# Nanobody design against ADP-ribose 1''-phosphate phosphatase

The target is ADP-ribose 1''-phosphate phosphatase from Wickerhamomyces.

Target sequence: MSINYIKGDLLKLLKSPIQKYILHSCNCLGSWGGGFAYQLSNRYPQARQAYERYCSDNTNTLGTAILIPSDDHKYQIICLFTSMGGGGLQDSPNEILKNTEKALNHLKTKIDEDSEIHMPMINSGIFRTPWEDTTNILQKFNYKYNVYVL

Starting nanobody, numbered sequentially along the chain: QVQLQESGGGLVQAGGSLRLSCAASGRTSSLIIMGWFRKAPGKEREFVAAIFVLFGFVYYADSVKGRFAFSRDNAKNTVYLQMNSLKPEDTAVYYCVAASKFSLSFERSSSWSYWGQGTQVTVSS

This is the structural model for those sequences.
């Protein structure tokens, strides 16, 4: 397990002829409307449509993870369902953290535990979850994390 | 446990078409990716195509893009490889493959947990 910090914009800096994992937190409503999710929706409209259809067709997604390939086939987008998106009690900082851990446990069934992951500082912003609390959860898993800080 | 059974192989003239099928049975609900590899005499196993079970997105090897079409029938747990414009160099044993975990190295044969027994495709000039 490792957590490496990289200064810069993830989508501008991440380049490779080989596929890489991009991880982000998302809601169960199917809205990639803000922050890093907005950048993904603009860059990868087919991936956005897949996420929207998944949320429309499925209930009980909170605390789970899915993989969506990017339109250009360069990335596998890991979507962690950490919030409902309606702003209710299920979206409190403690619930966000609980669902982050549940989603990462679910991810273990889908990818190798020593995988290298590229990600923004998830759970920050409007949910006001301290990054330290999120890193305490990340440290429970054996991934190699590359966290991009603007 | 997942079992994979291929069918649809045979002999065809160059420029012709064949459709391969692969039926999956057993614990198929855990599968997240299925695919095809091929092995020609004197060559290593070569990636042909992969399909994401959840969304149906397909990856093709460069050598088959535009000629092969990979699809899935969810109701029958069956995948199909439509092979058009066949060339003698497509001659190989074709293997259906599947996995319950995704790997970024899915073009490597070692990244796949389940293998069918193979079906022969022979393309004559």
């Amino acid at each position: 397990m490792s957590i490496n910090y990289i200064k810069g914009d993830l989508l501008k800096l991440l380049k490779s002829p080989i596929q890489k994992y991009i991880l982000h937190s998302c809601n169960c409503l199917g809205s990639w409307g803000g922050g890093f999710a907005y950048q993904l929706s603009n860059r990868y409209p087919q991936a956005r449509q897949a996420y929207e259809r998944y949320c429309s067709d499925n209930t009980n997604t909170l605390g789970t993870a899915i993989l969506i390939p990017s339109d250009d086939h360069k990335y596998q987008i890991i979507c962690l369902f950490t919030s409902m998106g309606g702003g209710g009690l299920q979206d409190s900082p403690n619930e966000i953290l609980k669902n982050t851990e549940k989603a990462l446990n679910h991810l273990k069934t889908k990818i190798d535990e020593d995988s290298e992951i590229h990600m923004p500082m998830i759970n920050s912003g409007i949910f006001r979850t301290p990054w330290e609390d999120t890193t305490n959860i990340l440290q429970k898993f054996n991934y190699k994390y590359n966290v991009y800080v603007l | 446990q997942v079992q994979l059974q291929e069918s649809g192989g045979g002999l065809v003239q160059a420029g012709g078409s064949l459709r391969l099928s692969c039926a999956a049975s057993g614990r198929t609900s855990s599968l997240i990716i299925m695919g095809w590899f091929r092995k020609a005499p004197g060559k290593e196993r070569e990636f042909v195509a992969a399909i994401f079970v959840l969304f149906g997105f397909v990856y093709y090897a460069d050598s088959v893009k535009g000629r092969f079409a990979f699809s899935r029938d969810n109701a029958k747990n069956t995948v199909y490889l439509q092979m058009n414009s066949l060339k003698p160099e497509d001659t190989a044993v074709y293997y259906c493959v599947a996995a319950s975990k995704f790997s970024l190295s899915f073009e490597r044969s070692s990244s796949w947990s389940y293998w069918g027994q193979g079906t022969q495709v022979t393309v004559s000039s």

All structures and binding effects described here are computed predictions, not measurements.

## The CDR1 and CDR2 loops

What does Phe52→Tyr + Val58→Ile do in the binder's CDR2?

Result: Predicted affinity is essentially unchanged, and the starting design remains the current lead. Tyr52 keeps contact with target Pro69 and trades target Gln76 for packing and a backbone hydrogen bond at target Leu67. Ile58 loses a faint contact with target His73, while binder Phe57 and Tyr59 come away from target Ala50 and His73, respectively. Gains and losses may cancel.

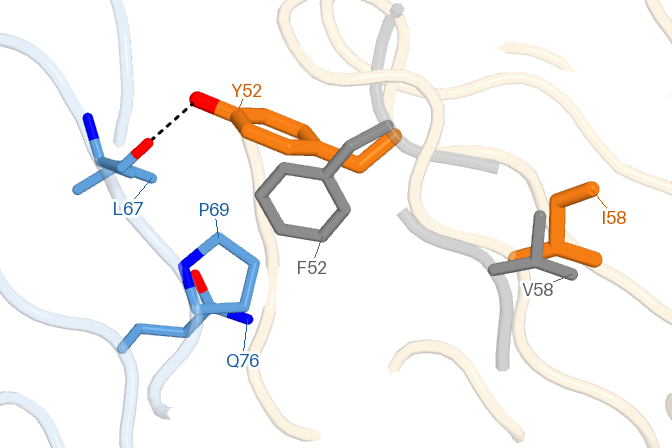
Phe52→Tyr + Val58→Ile near target Leu67, Pro69 and Gln76, with old side chains gray, new ones orange and target residues blue. Only one of the repeated predictions is pictured each time, with dashes for its possible hydrogen bonds; the text follows the consensus of the predictions, so the two can differ.

How does Ile32→Tyr in CDR1 fare?

Result: The variant is predicted to bind more weakly and is set aside. Ile32 only grazes target Lys110, whereas Tyr32 packs against both Lys110 and Leu67 and hydrogen-bonds to the Leu67 backbone. These added contacts do not explain the decline.

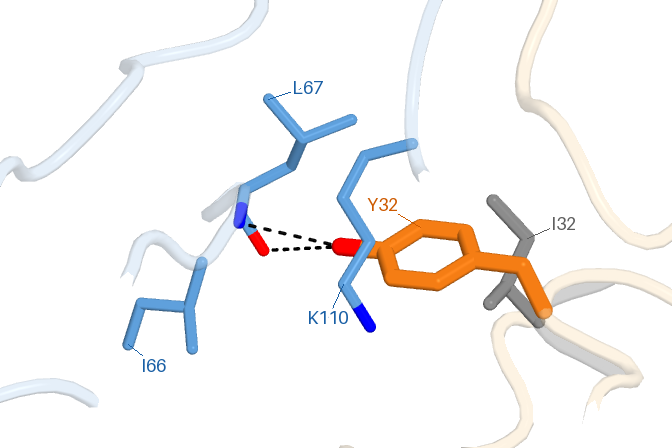
Ile32→Tyr beside target Ile66, Leu67 and Lys110.

What follows from Phe52→Thr + Phe55→Leu in CDR2?

Result: Predicted affinity increases, making this variant the current lead. Thr52 gives up the old ring's contacts with target Pro69 and Gln76. Leu55 stays against target Tyr54 but leaves Ala50 and Ile68, and binder Phe57 now reaches that Ile68. Removing two bulky rings may let the loop settle better, though neither substitution can be credited alone.

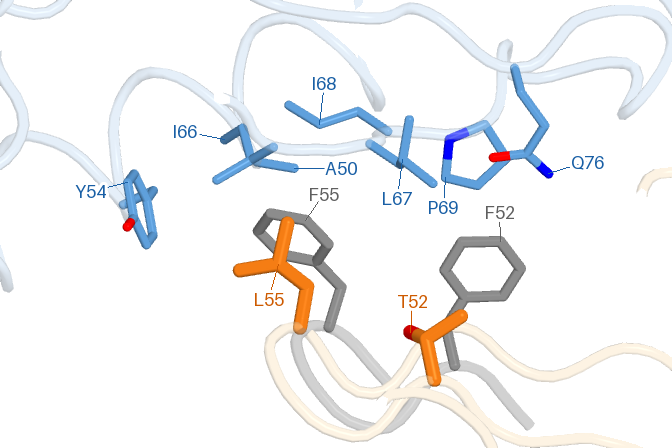
Phe52→Thr + Phe55→Leu with target Ala50, Tyr54, Ile68, Pro69 and Gln76.

## CDR3 and its neighbors

What happens with Ser100→Thr + Phe102→Val in CDR3?

Result: By the model, this variant is much less likely to bind. No reliable complex emerges, so its contacts are unknown. In the current lead, Ser100 only brushes target Thr109, but Phe102 rests against target Tyr21, Leu67 and Gln76 and shares a backbone hydrogen bond with target Lys110. Valine may be too small to span that surface, although the effect of Thr100 cannot be separated.

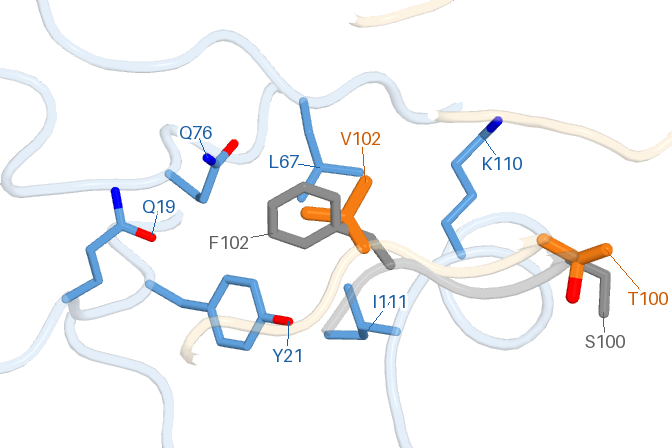
Ser100→Thr + Phe102→Val with target Tyr21, Leu67, Gln76 and Lys110.

How does the binder respond to Phe57→Leu + Phe102→Asn?

Result: The variant ranks far worse, and the model cannot place it with confidence. Two aromatic contacts change at once: Phe57 in CDR2 normally covers target Ala50, Ile68 and Pro69, while Phe102 lies against the target's strands. Leucine offers less surface and asparagine is small and polar, so either could contribute.

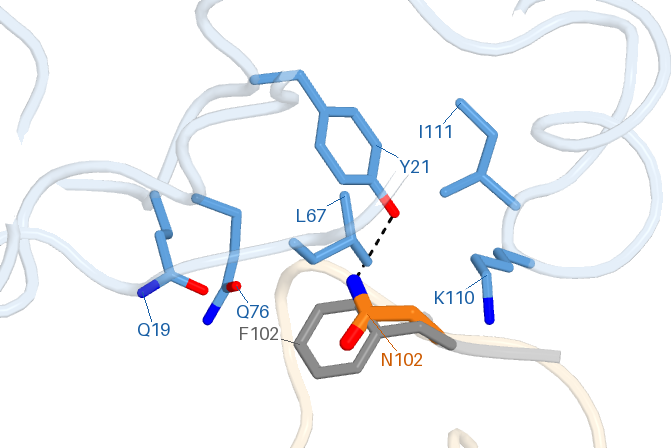
Phe102→Asn near target Tyr21, Leu67, Gln76 and Lys110.

What is the effect of Lys101→Asn + Leu104→Lys in CDR3?

Result: Predicted affinity decreases sharply, with no dependable binding geometry. In the current lead, Lys101 lies along target Thr109, Lys110 and Ile111, and Leu104 against target Gln19, Lys20, Tyr21 and Gln76. Asparagine shortens the first side chain, and lysine brings positive charge near target Lys20. Both are plausible liabilities.

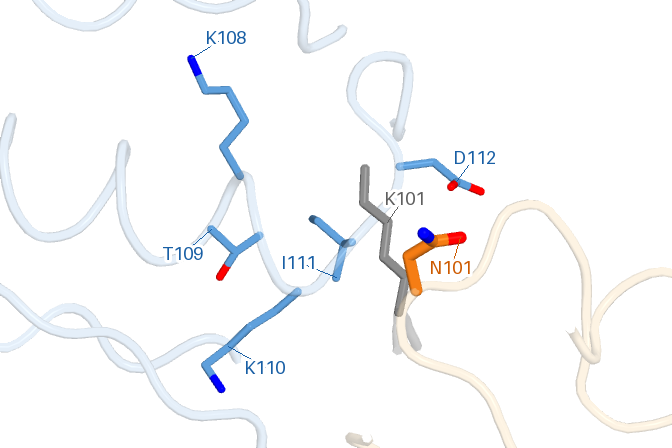
Lys101→Asn, overlaid on the earlier design's pose, beside target Lys108 through Asp112.

And Phe102→Ile + Phe106→Leu, also in CDR3?

Result: This variant is predicted to bind much more weakly. Ile102 keeps the backbone hydrogen bond with target Lys110 and gains a backbone-mediated one to target Tyr21, but the ring's packing against Tyr21, Leu67 and Gln76 disappears. Leu106 loses only a marginal contact with target Gln19. The missing packing is the likelier cause, though it is not isolated here.

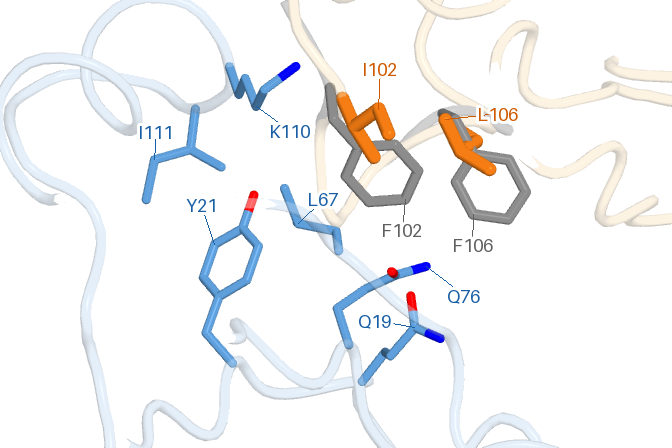
Phe102→Ile + Phe106→Leu with target Gln19, Tyr21, Leu67, Gln76 and Lys110.

What does Lys101→His do by itself in CDR3?

Result: Predicted affinity decreases steeply. His101 still touches target Lys110 and Ile111 but no longer reaches Thr109. Lysine's long, flexible chain, or its charge, may suit the end of this target helix better than a short ring does. That reading also fits the variant carrying Asn101.

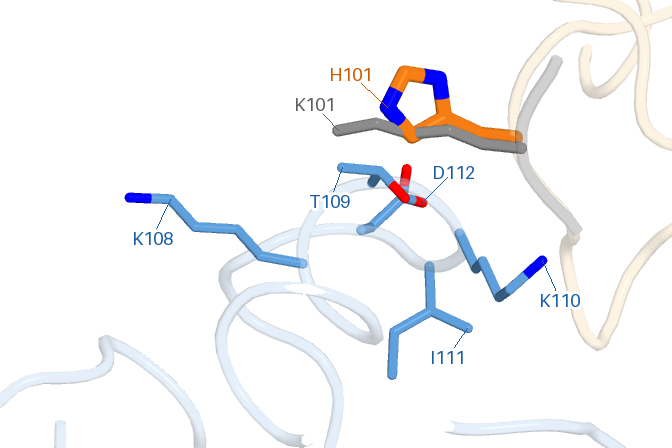
Lys101→His alongside target Lys108, Thr109, Lys110 and Ile111.

## Across the three loops

How does Ile32→Tyr in CDR1 behave now that the binder carries Thr52 and Leu55?

Result: It ranks about level with the current lead and is not carried forward. Either side chain packs against target Lys110, and binder Leu55 picks up target Ile66. Tyr32 no longer reaches target Leu67 as it did in the starting design, so its effect seems to depend on the surrounding binder residues.

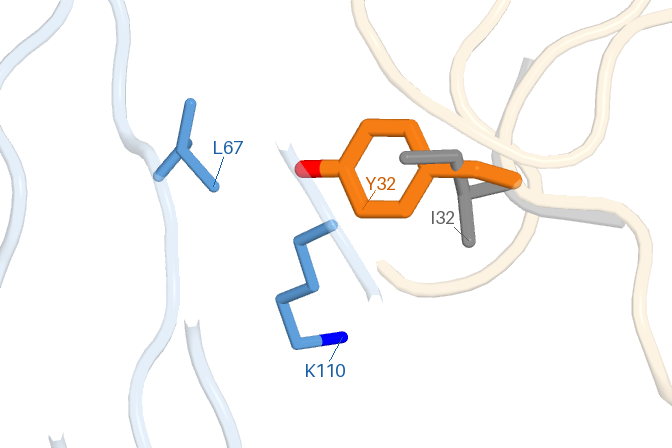
Ile32→Tyr near target Leu67 and Lys110.

What comes of Ser103→Gly in CDR3?

Result: The model finds the variant far less likely to bind and gives it no trustworthy placement. Ser103 makes only slight contact with target Tyr21, too little to explain so large a change. Glycine frees the backbone, which might disturb the loop shape that presents the neighboring Phe102 and Leu104.

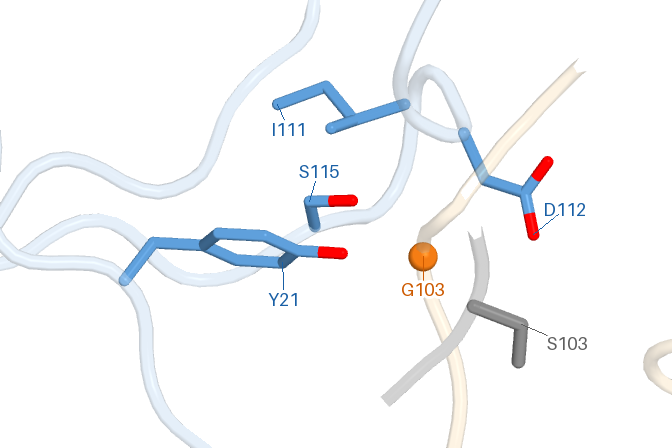
Ser103→Gly near target Tyr21, Ile111, Asp112 and Ser115.

Where does Phe57→Tyr + Phe102→Gly leave the binder?

Result: It ranks much worse, with no credible bound arrangement. Glycine leaves no side chain to cover target Tyr21, Leu67 and Gln76. Tyrosine adds a hydroxyl to the ring that normally meets nonpolar target Ala50, Ile68 and Pro69. Their separate costs are unknown.

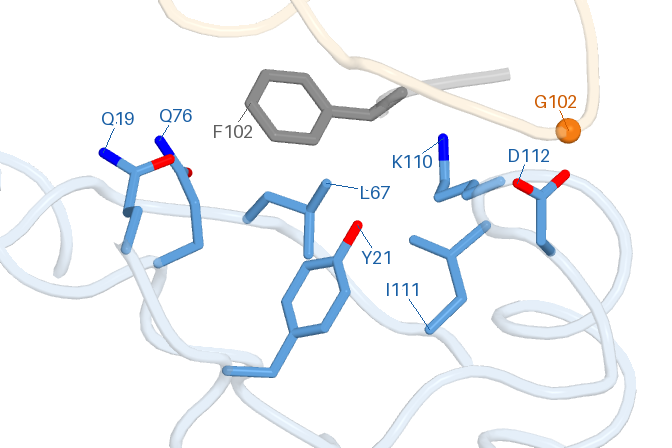
Phe102→Gly, overlaid on the earlier design's pose, with target Tyr21, Leu67, Gln76 and Lys110.

What about Phe57→Tyr + Ser103→Thr?

Result: Much weaker binding is predicted. Tyr57 retains target Pro69 but loses Ala50 and Ile68, while Thr103, like serine, only skims target Tyr21. Binder Leu55 also leaves target Tyr54, and binder Tyr59 leaves target Pro69. The hydroxyl may unseat CDR2 from this nonpolar patch, but branched Thr103 could also alter the shape of CDR3.

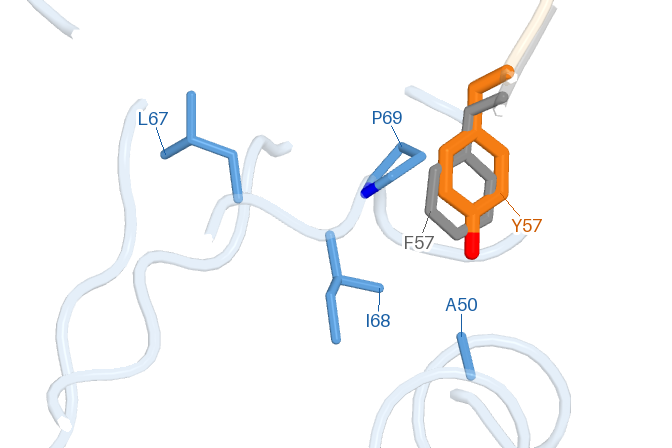
Phe57→Tyr against target Ala50, Leu67, Ile68 and Pro69.

## CDR2 and the surrounding loops

What does Leu54→Glu change in the binder's CDR2?

Result: The variant is predicted to bind more tightly and becomes the current lead. Binder Leu54 simply packs against target Tyr54. Glu54 instead hydrogen-bonds to that tyrosine and forms a salt bridge with target Lys110. A carboxylate complements both a hydroxyl and a positive charge, which probably accounts for the gain from this single substitution.

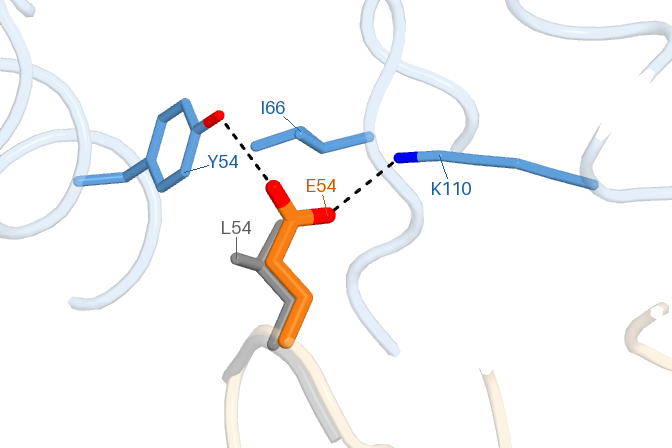
Binder Leu54→Glu with target Tyr54, Ile66 and Lys110.

How does Ile32→Tyr + Ser109→Pro, in CDR1 and CDR3, compare?

Result: Predicted affinity holds steady, so the current lead stands. Tyr32 packs against target Lys110 just as isoleucine does, and neither serine nor proline at binder position 109 makes a lasting contact with the target.

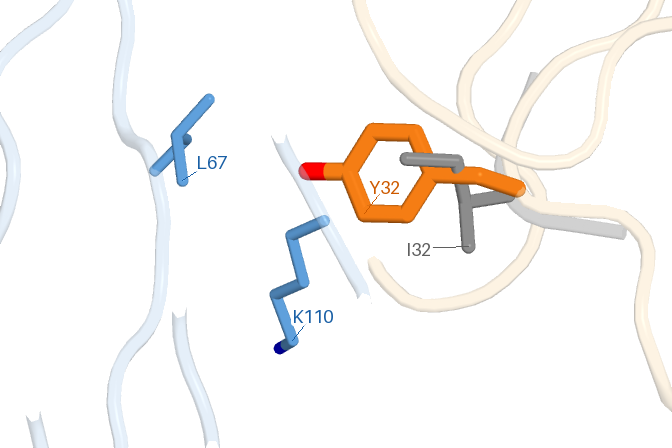
Ile32→Tyr near target Leu67 and Lys110.

What happens with Phe57→Ile + Phe102→Lys?

Result: Binding becomes much less likely by the model, which cannot settle on a complex. Isoleucine replaces the flat ring over target Ala50, Ile68 and Pro69 with a smaller, branched group. Lysine puts a flexible, charged chain where a ring met target Tyr21 and Leu67, close to the positive target Lys110. Either change could be responsible.

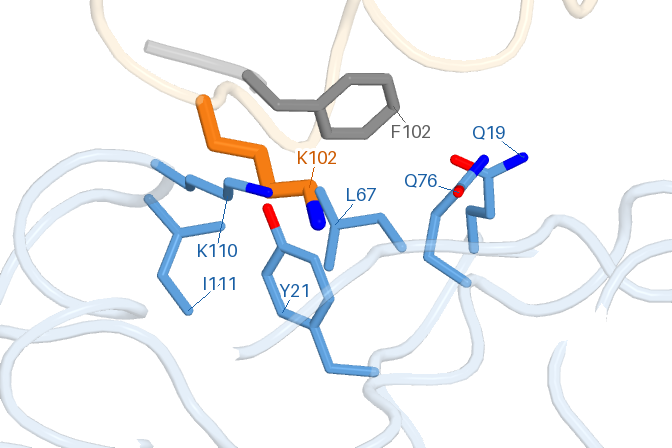
Phe102→Lys, overlaid on the earlier design's pose, among target Tyr21, Leu67, Gln76 and Lys110.

What is the effect of Val58→Thr in CDR2?

Result: The variant ranks about the same and is not kept. Valine and threonine are similar in shape, and each makes only glancing contact with target His73. This position appears peripheral, in keeping with the earlier variant carrying Ile58.

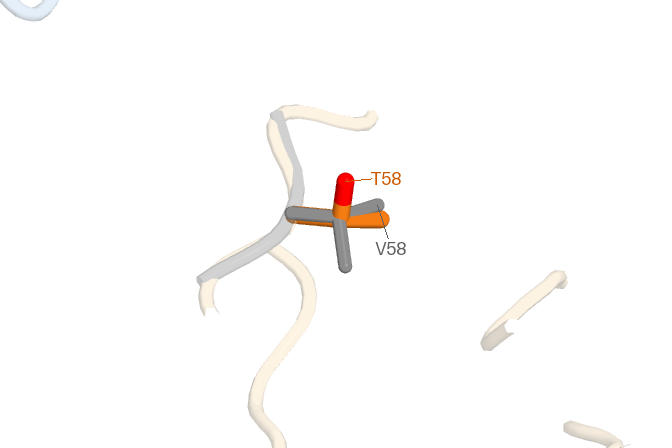
Val58→Thr, with no target residue close enough to be drawn.

How does Phe57→Ser in CDR2 fare?

Result: Predicted affinity decreases, and the current lead is retained. Ser57 keeps target Pro69 but cannot reach Ala50 or Ile68. Binder Leu55 moves onto target Ile68 and binder Glu54 adds packing against target Tyr54, which may soften the loss. Tested alone, this substitution suggests that the ring's coverage of the nonpolar patch matters.

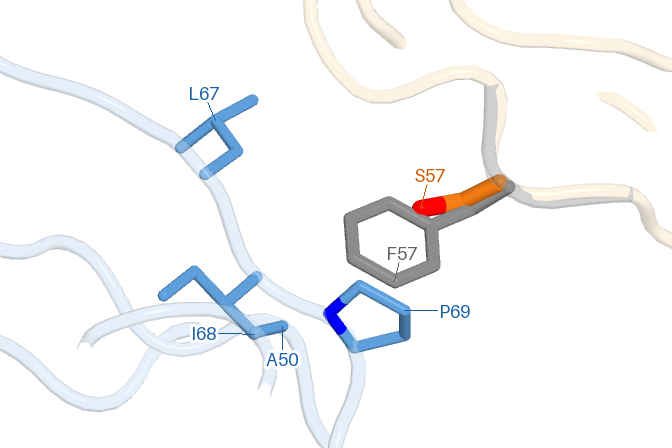
Phe57→Ser beside target Ala50, Leu67, Ile68 and Pro69.

## What this target wants from a binder

The best design carries Phe52→Thr + Leu54→Glu + Phe55→Leu. It ranks far better than the starting nanobody, and its interface is predicted with confidence.

Final sequence: QVQLQESGGGLVQAGGSLRLSCAASGRTSSLIIMGWFRKAPGKEREFVAAITVELGFVYYADSVKGRFAFSRDNAKNTVYLQMNSLKPEDTAVYYCVAASKFSLSFERSSSWSYWGQGTQVTVSS

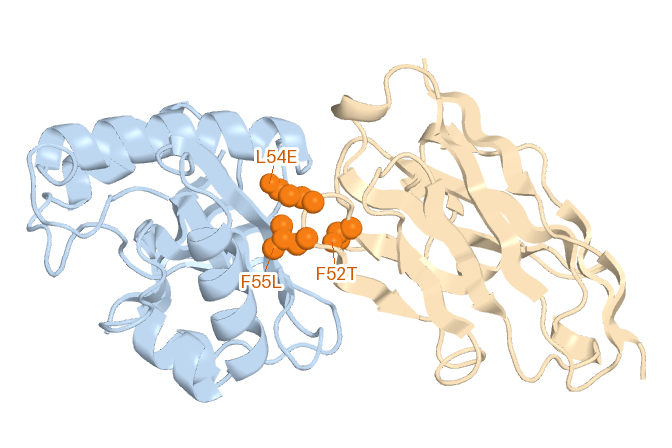
The final complex, with the target pale blue, the binder pale orange and side chains that differ from the start shown as orange spheres.

In CDR3, the predictions favor a long, flexible Lys101 running along target Thr109 to Ile111 and hydrogen-bonding to the target Lys108 backbone. They favor aromatic Phe102 against target Tyr21, Leu67 and Gln76, with its backbone bonded to target Lys110. Every variant replacing that ring ranks far worse, although each carries a second substitution. Ser103 may support the loop's shape, and nonpolar Leu104 covers target Gln19 to Tyr21 and Gln76, though it is never changed alone.

In CDR2, the predictions favor acidic Glu54 between target Tyr54 and Lys110, and a nonpolar ring, Phe57, over target Ala50, Ile68 and Pro69. The smaller Thr52 and Leu55 are favored as a pair, with Leu55 meeting target Tyr54 and Ile66. Binder Tyr59, never varied, packs against target Pro69 and His73 and hydrogen-bonds to target Gln76.

The predictions argue against shortening binder Lys101, placing glycine at binder position 103, or giving up the binder's phenylalanines at 57 and 102. The substitutions tried at binder positions 32, 58 and 109 bring no predicted gain, even in variants that add contacts.